# Mutating a minibinder against a protein tyrosine phosphatase

The target is a protein tyrosine phosphatase from Betaproteobacteria.

Target sequence: MKPYNILFLCTHNSSRSILGEALASTHKSGRFVGYSAGSTPGNAINPIAQALALEMGYAKEKMFSKSWDLFAKSDAPQMDFIITVCDSAASEACPVWIGHPATARWGFPDPSKVEGSDDEKRKAFVNVMNGLQQKLDAFAALPLENLDQPSIENELRKLAS

Starting binder sequence: SSSEYRSLRAHLEENGPAGVAYLAEYMGLFPDQAEEIVRALDDLFSDDELAAALRRHFSPEEAERHLERIKRLKRELRQ

The predicted pose of the binder on its target:
Amino acid sequence: MKPYNILFLCTHNSSRSILGEALASTHKSGRFVGYSAGSTPGNAINPIAQALALEMGYAKEKMFSKSWDLFAKSDAPQMDFIITVCDSAASEACPVWIGHPATARWGFPDPSKVEGSDDEKRKAFVNVMNGLQQKLDAFAALPLENLDQPSIENELRKLAS
Amino acid sequence: SSSEYRSLRAHLEENGPAGVAYLAEYMGLFPDQAEEIVRALDDLFSDDELAAALRRHFSPEEAERHLERIKRLKRELRQ
């Protein structure tokens, strides 16, 4: 059975969306291929996010910052699910997505802005990682192949809280 | 765009041959990014370095296919 393509979005594609990509791609269910992108890419991958993704078994060379416009092209892989992981409610001019993916916002505070000891910084990233893991575990447990698109989107959005 | 180029360049500088191999496959999935990928490869690696990286990660036939595609796209960028 073909895995589902899931795209995680945040502004810079260097922290939260990288964790989402890695968690989905390494998920024990085998149900997902994870991708990530940002509206303002170009930053280096955050070292803490990278270290956590490596601990999951995700390969270093798969982690890089890229534009969300790439995923709106007609010849790009189609996404089944698109998750925004920023906690901002601010309107952004996102692309019109091809293929009618199910979309949701799973907003998290930006862990890269936490100041303090190395342990406090790492804990902020671990909190985001655990939150994403919990949501992905719940989503992966659903009988997705037996649900219609509106039902899948509803279940995806219920996980936001 | 300049932000895409910077991200690809940073990725290649950090990952070396493994990055070359990954992006060679990646541009098959994302053809619209192929020009920026090839630009970054051309700026950072000689043809010999690209060949060595590809042969390290792919069968001889696959490595040659990737190498020929990269060389063709480099020629197209220069036109």
């Amino acid at each position: 059975m073909k895995p589902y393509n899931i795209l995680f979005l945040c502004t810079h594609n260097s922290s939260r969306s990288i964790l989402g990509e890695a968690l989905a791609s390494t998920h024990k269910s085998g149900r997902f291929v994870g991708y990530s992108a940002g509206s303002t890419p170009g930053n280096a991958i955050n070292p803490i996010a990278q270290a956590l993704a490596l601990e999951m078994g995700y390969a270093k060379e798969k982690m890089f910052s890229k534009s969300w416009d790439l995923f709106a092209k007609s010849d790009a892989p189609q996404m089944d699910f698109i998750i925004t992981v920023c906690d901002s409610a601010a309107s952004e001019a996102c692309p019109v997505w091809i293929g009618h993916p199910a979309t949701a916002r799973w907003g998290f505070p930006d862990p890269s802005k936490v100041e303090g000891s190395d342990d406090e910084k790492r804990k902020a990233f671990v909190n985001v990682m655990n939150g994403l893991q919990q949501k992905l575990d719940a989503f992966a447990a659903l009988p997705l192949e037996n649900l219609d698109q509106p039902s899948i989107e509803n279940e995806l959005r219920k996980l936001a809280s | 765009s300049s932000s895409e180029y910077r991200s690809l360049r940073a990725h290649l500088e950090e990952n070396g041959p493994a990055g070359v191999a990954y992006l060679a496959e990646y541009m098959g999935l994302f053809p619209d990014q192929a020009e920026e990928i090839v630009r970054a490869l051309d700026d950072l690696f000689s043809d010999d370095e690209l060949a060595a990286a590809l042969r390290r990660h792919f069968s001889p036939e696959e490595a040659e296919r990737h190498l020929e595609r990269i060389k063709r796209l480099k020629r197209e960028l220069r036109q």

Every structure and outcome here is computed, and none has been measured.

## 1. Y22H

In the starting design, our first template, binder Y22 lies against target E61, K62 and F64. What does Y22H do?

Prediction: Computed binding goes down sharply, and no reliable binding mode emerges. The smaller, more polar ring probably covers F64 less well.

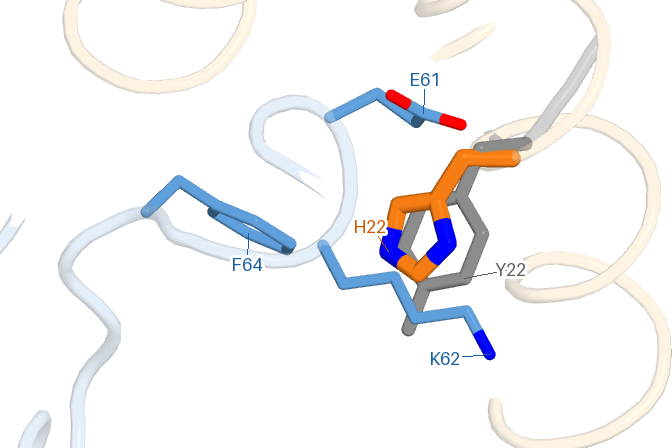
Y22H beside target E61, K62 and F64, with the old side chain gray, the new one orange and target residues blue. In every panel, a dashed line is a polar contact in that particular model; the discussion ignores those that don't recur across predictions.

## 2. F30I

F30, in a binder loop, nestles among target Y35, F71, A76 and P77. How does F30I, which keeps it nonpolar, fare?

Prediction: Computed binding goes far down, leaving the binder's placement uncertain. A short, branched side chain may lack the ring's reach.

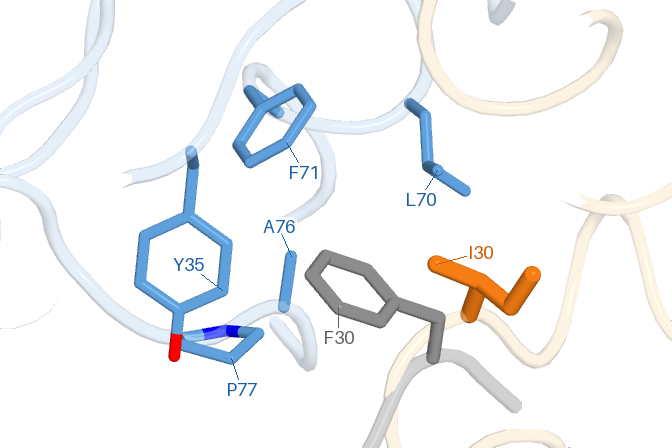
F30I overlaid on the template's pose, with target Y35, L70, F71, A76 and P77.

## 3. F30M

What if F30M offers the same target patch a longer, flexible side chain?

Prediction: Again computed binding goes down steeply, without a dependable pose. This suggests that the patch favors a flat aromatic shape.

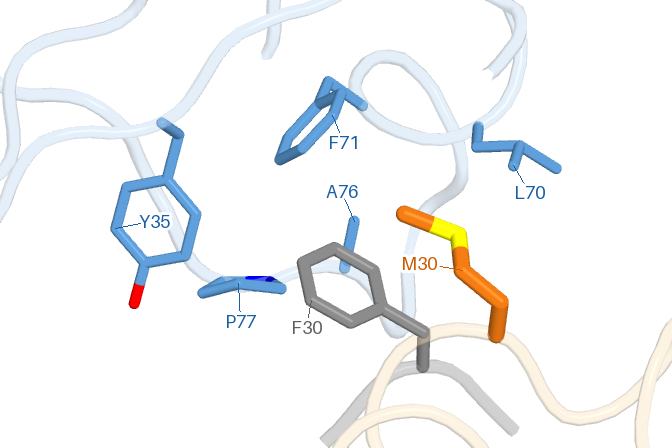
F30M with target Y35, L70, F71, A76 and P77.

## 4. E14Q, Y22M and D32E

Binder E14 touches target K60, Y22 covers target E61, K62 and F64, and D32 meets target K73 near the like-charged D75. What follows from E14Q, Y22M and D32E together?

Prediction: Computed binding goes down. M22 keeps tyrosine's partners and E32 forms a salt bridge with K73, but Q14 only grazes K60. Binder L23 also loses target F64, and binder F30 loses target Y35. These losses may outweigh the bridge, though no single mutation can be blamed.

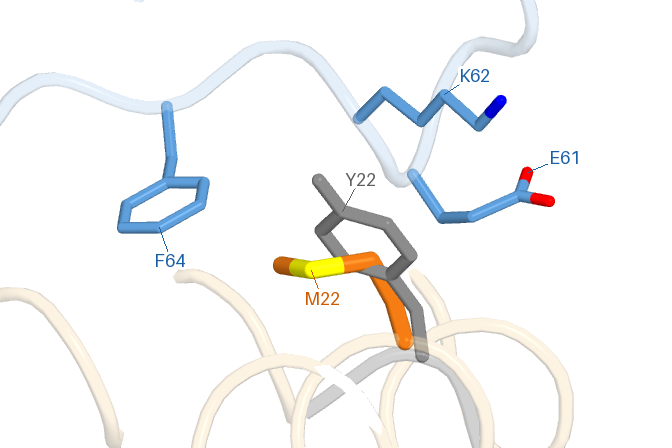
Y22M with target E61, K62 and F64.

## 5. Y22Q

Y22Q puts an amide where the binder's ring meets target E61, K62 and F64. What happens?

Prediction: Computed binding goes down a long way, and the complex cannot be modelled with confidence. Glutamine presumably offers F64 too little nonpolar surface.

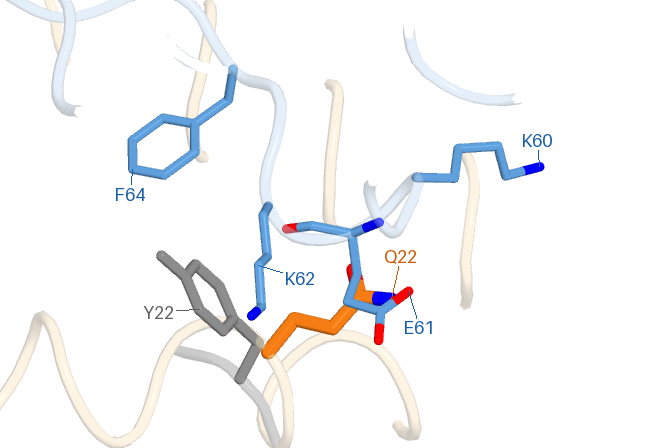
Y22Q overlaid on the template's pose, with target K60, E61, K62 and F64.

## 6. A18N, Y26V and P31Y

Binder A18 touches target E61, Y26 rests on target F64 and K66, and P31 meets target D75. How do A18N, Y26V and P31Y fare together?

Prediction: They send computed binding far down, with no trustworthy pose. Removing a ring beside F64 is one plausible cause, but the effects cannot be separated.

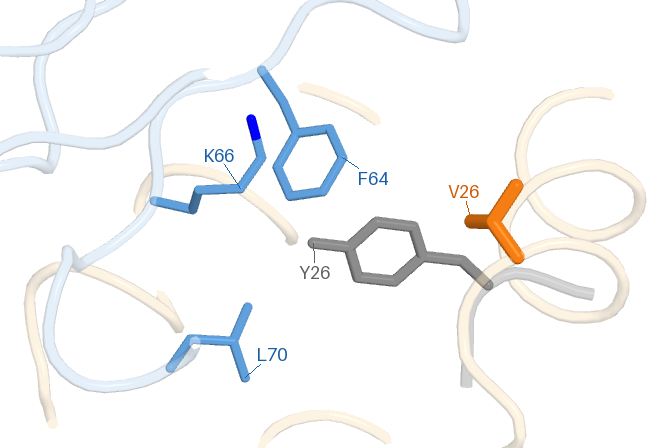
Y26V overlaid on the template's pose, with target F64, K66 and L70.

## 7. A18Y

A18, in the binder's second helix, sets its methyl group against target E61. What does the much larger A18Y do?

Prediction: Computed binding goes down sharply, and the docking becomes uncertain. There may be too little room for a ring here.

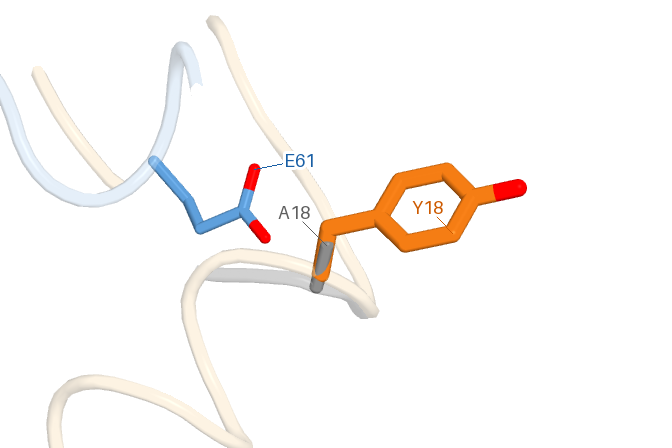
A18Y with target E61.

## 8. Y22R

Binder Y22 touches the target's acidic E61, basic K62 and aromatic F64. How does the positive charge of Y22R affect things?

Prediction: With arginine, computed binding goes far down and no convincing pose remains. Any attraction to E61 apparently cannot replace the ring's packing.

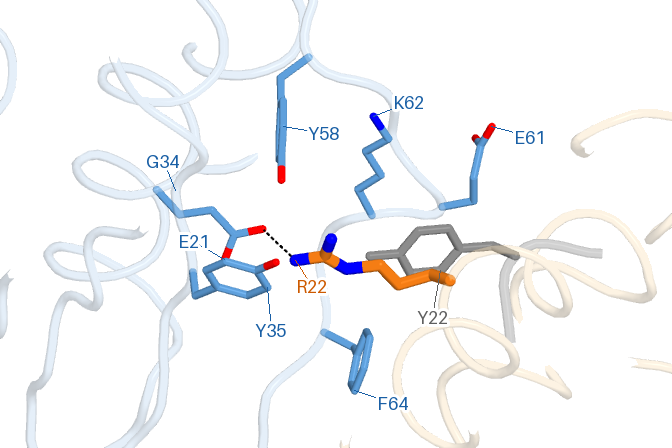
Y22R with target residues including E61, K62 and F64.

## 9. E4R, L23V and L29K

Binder E4 grazes target S67, L23 presses on target F64, and L29 skims target D75, A76 and P77. What comes of E4R, L23V and L29K?

Prediction: Computed binding goes down heavily, and the binder has no well-defined placement. Valine may fall short of F64, although either new charge could also contribute.

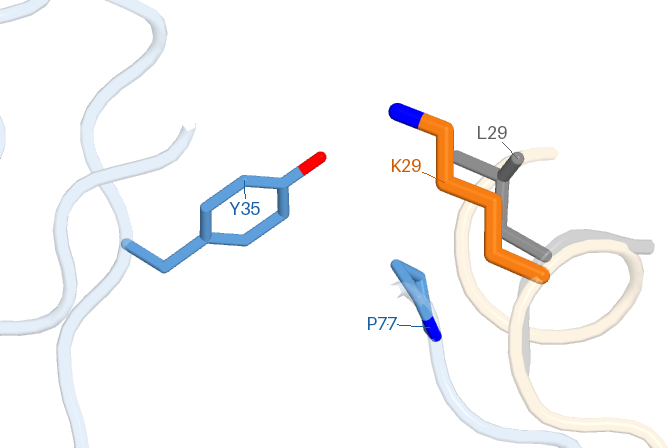
L29K with target Y35 and P77.

## 10. D32L

D32, in the binder's third helix, touches target K73 and sits near target D75. What happens when D32L removes its charge?

Prediction: Computed binding goes down. Leucine contacts both K73 and D75, so the contacts do not explain the drop. Perhaps this charged surface prefers a polar neighbor.

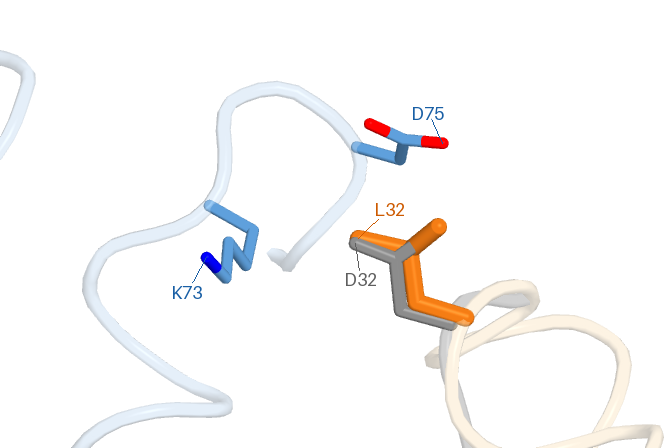
D32L with target K73 and D75.

## 11. P31D

Binder P31 begins the third helix, against target D75. What is the effect of P31D?

Prediction: Computed binding goes down steeply, and the pose is unreliable. Aspartate may repel D75, and losing proline's rigidity may unsettle binder F30.

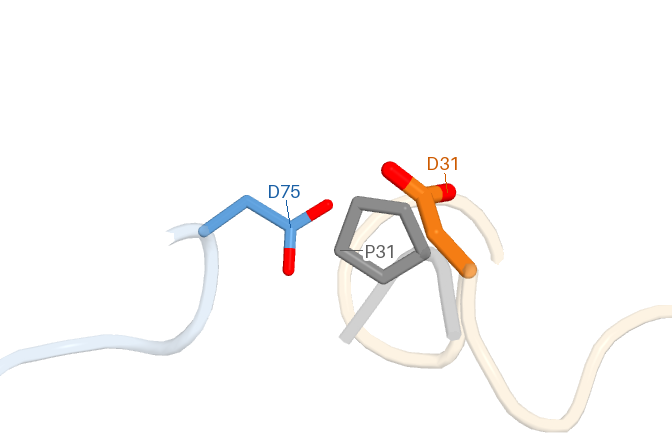
P31D overlaid on the template's pose, with target D75.

## 12. A10Y

The template is still the starting design, whose first-helix A10 makes no lasting target contact. What does A10Y do?

Prediction: Computed binding goes up, and this variant becomes the template. Y10 reaches target loop residues N43 and A44, probably helping by widening the interface. Binder E14 also trades its packing against target K60 for a backbone hydrogen bond.

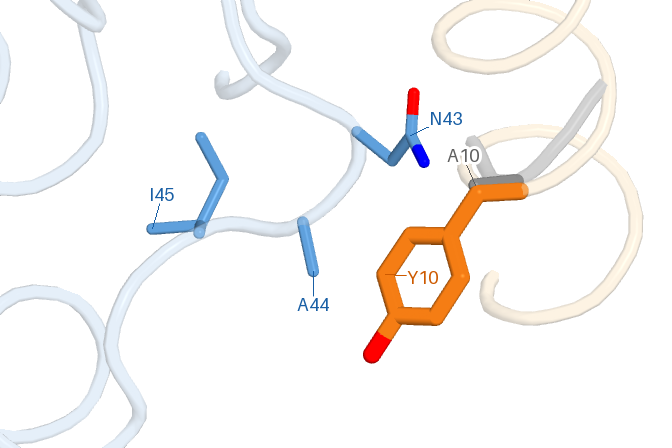
A10Y with target N43, A44 and I45.

## 13. A18E

Binder A18 still touches target E61. How does A18E fare on the new template?

Prediction: Computed binding goes down, so alanine stays. E18 has no stable target contact, possibly because E61 repels it. Gains elsewhere, including a hydrogen bond from binder R6 to the backbone of target G42, do not compensate.

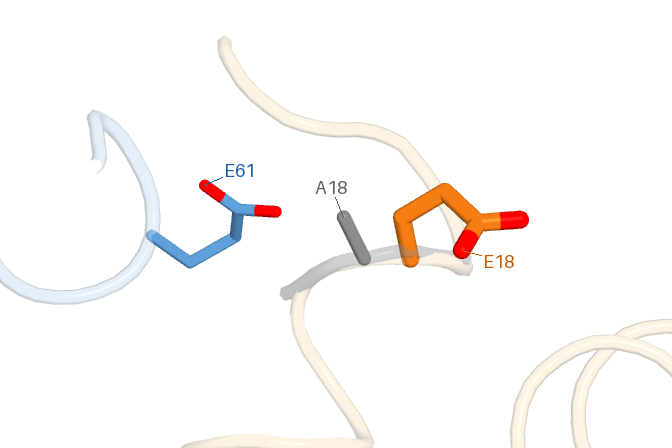
A18E with target E61.

## 14. E4D, E14D and N15T

Binder E4 has no consistent partner in this template, E14 makes a salt bridge and a backbone hydrogen bond with target K60, and N15 touches target K60 and E61. What do E4D, E14D and N15T bring?

Prediction: Together they send computed binding up, and all are carried forward. D14 keeps the salt bridge and hydrogen bonds to target Q50, T15 retains asparagine's partners, and D4 brushes target P41, K66 and S67. Binder S7 gains hydrogen bonds to target S65 and the G42 backbone. Shorter side chains may seat the first helix better, but no mutation can be credited alone.

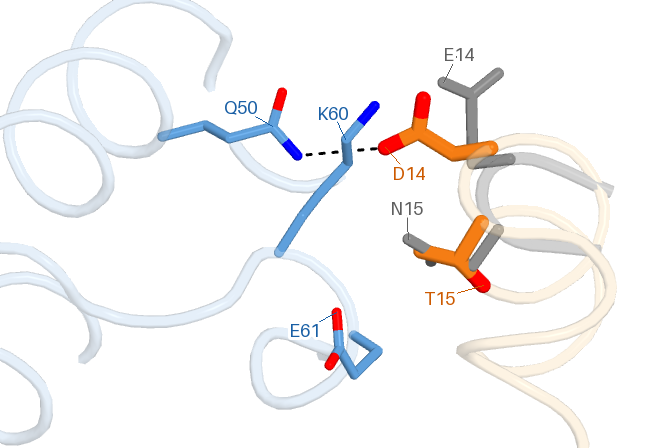
E14D and N15T with target Q50, K60 and E61.

## 15. Q33M

Q33, in the binder's third helix, leans on target L70. What does Q33M change?

Prediction: Computed binding goes up, making this the template. M33 touches both L70 and target F64, so a nonpolar chain probably suits this hydrophobic patch better than an amide. Binder Y26 now reaches L70 too, S3 meets target P41, and H11 hydrogen bonds to the backbone of target M63.

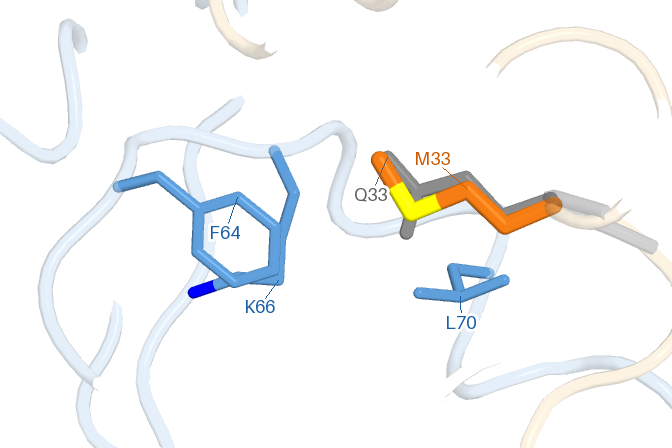
Q33M with target F64, K66 and L70.

## 16. D4S, L23V and F30I

Binder D4 now hydrogen bonds to the backbone of target S67, L23 touches target F64, and F30 contacts target Y35, L70, F71, A76 and P77. What results from D4S, L23V and F30I?

Prediction: Computed binding goes far down, and the template stands. S4 keeps the backbone bond, but V23 loses F64 and I30 retains only L70 and F71. Binder S7 and D14 also lose hydrogen bonds. Reduced hydrophobic packing likely contributes, outweighing gains such as a salt bridge from binder D32 to target K73.

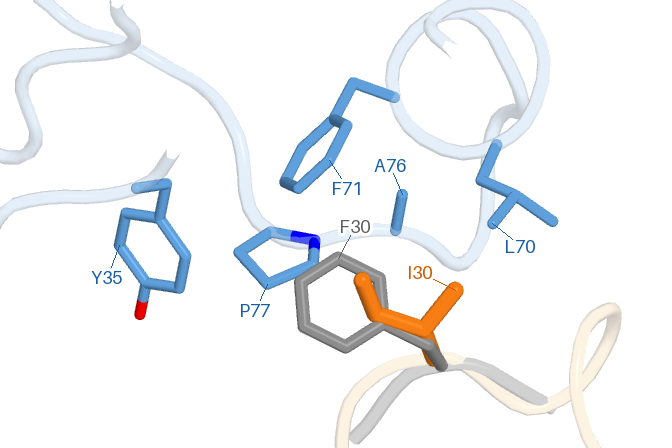
F30I with target Y35, L70, F71, A76 and P77.

## The resulting design

Variant 15 is the best overall, carrying E4D, A10Y, E14D, N15T and Q33M. Its computed binding is far above the starting design's, and its interface is predicted with confidence.

Final binder sequence: SSSDYRSLRYHLEDTGPAGVAYLAEYMGLFPDMAEEIVRALDDLFSDDELAAALRRHFSPEEAERHLERIKRLKRELRQ

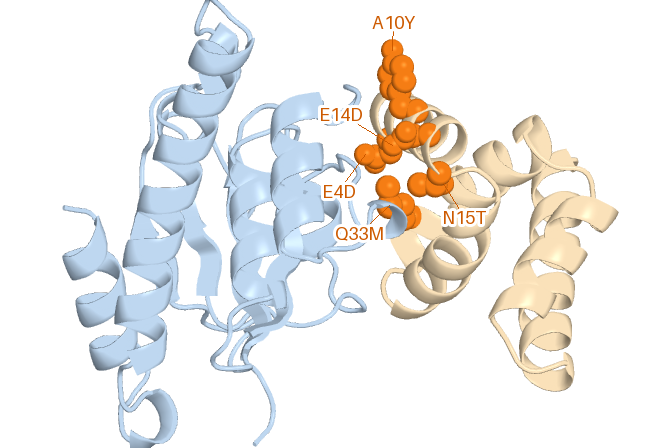
The final complex, with the target pale blue, the binder pale orange and side chains that differ from the start as orange spheres.

## What this target wants from a binder

The predictions favor a hydrophobic cluster around target F64, built from binder L8, H11, Y22, L23, Y26 and M33, with F30 covering the patch around target Y35, F71 and P77. Positions 22 and 30 do best with their large aromatic rings, and position 33 with a flexible nonpolar chain.

Along the binder's first helix, they favor tyrosine at 10 against target N43 and A44, and hydrogen bonds from S7 and H11 to the target's backbone. Short polar D4, D14 and T15 are favored as a group, with the acid at 14 pairing with target K60.

The predictions argue against smaller or more polar replacements for binder Y22, aliphatic ones for F30, bulk or negative charge at 18, aspartate at 31 and leucine at 32. Shortening L23 or Y26 also looks unfavorable, though those mutations appear only in combinations.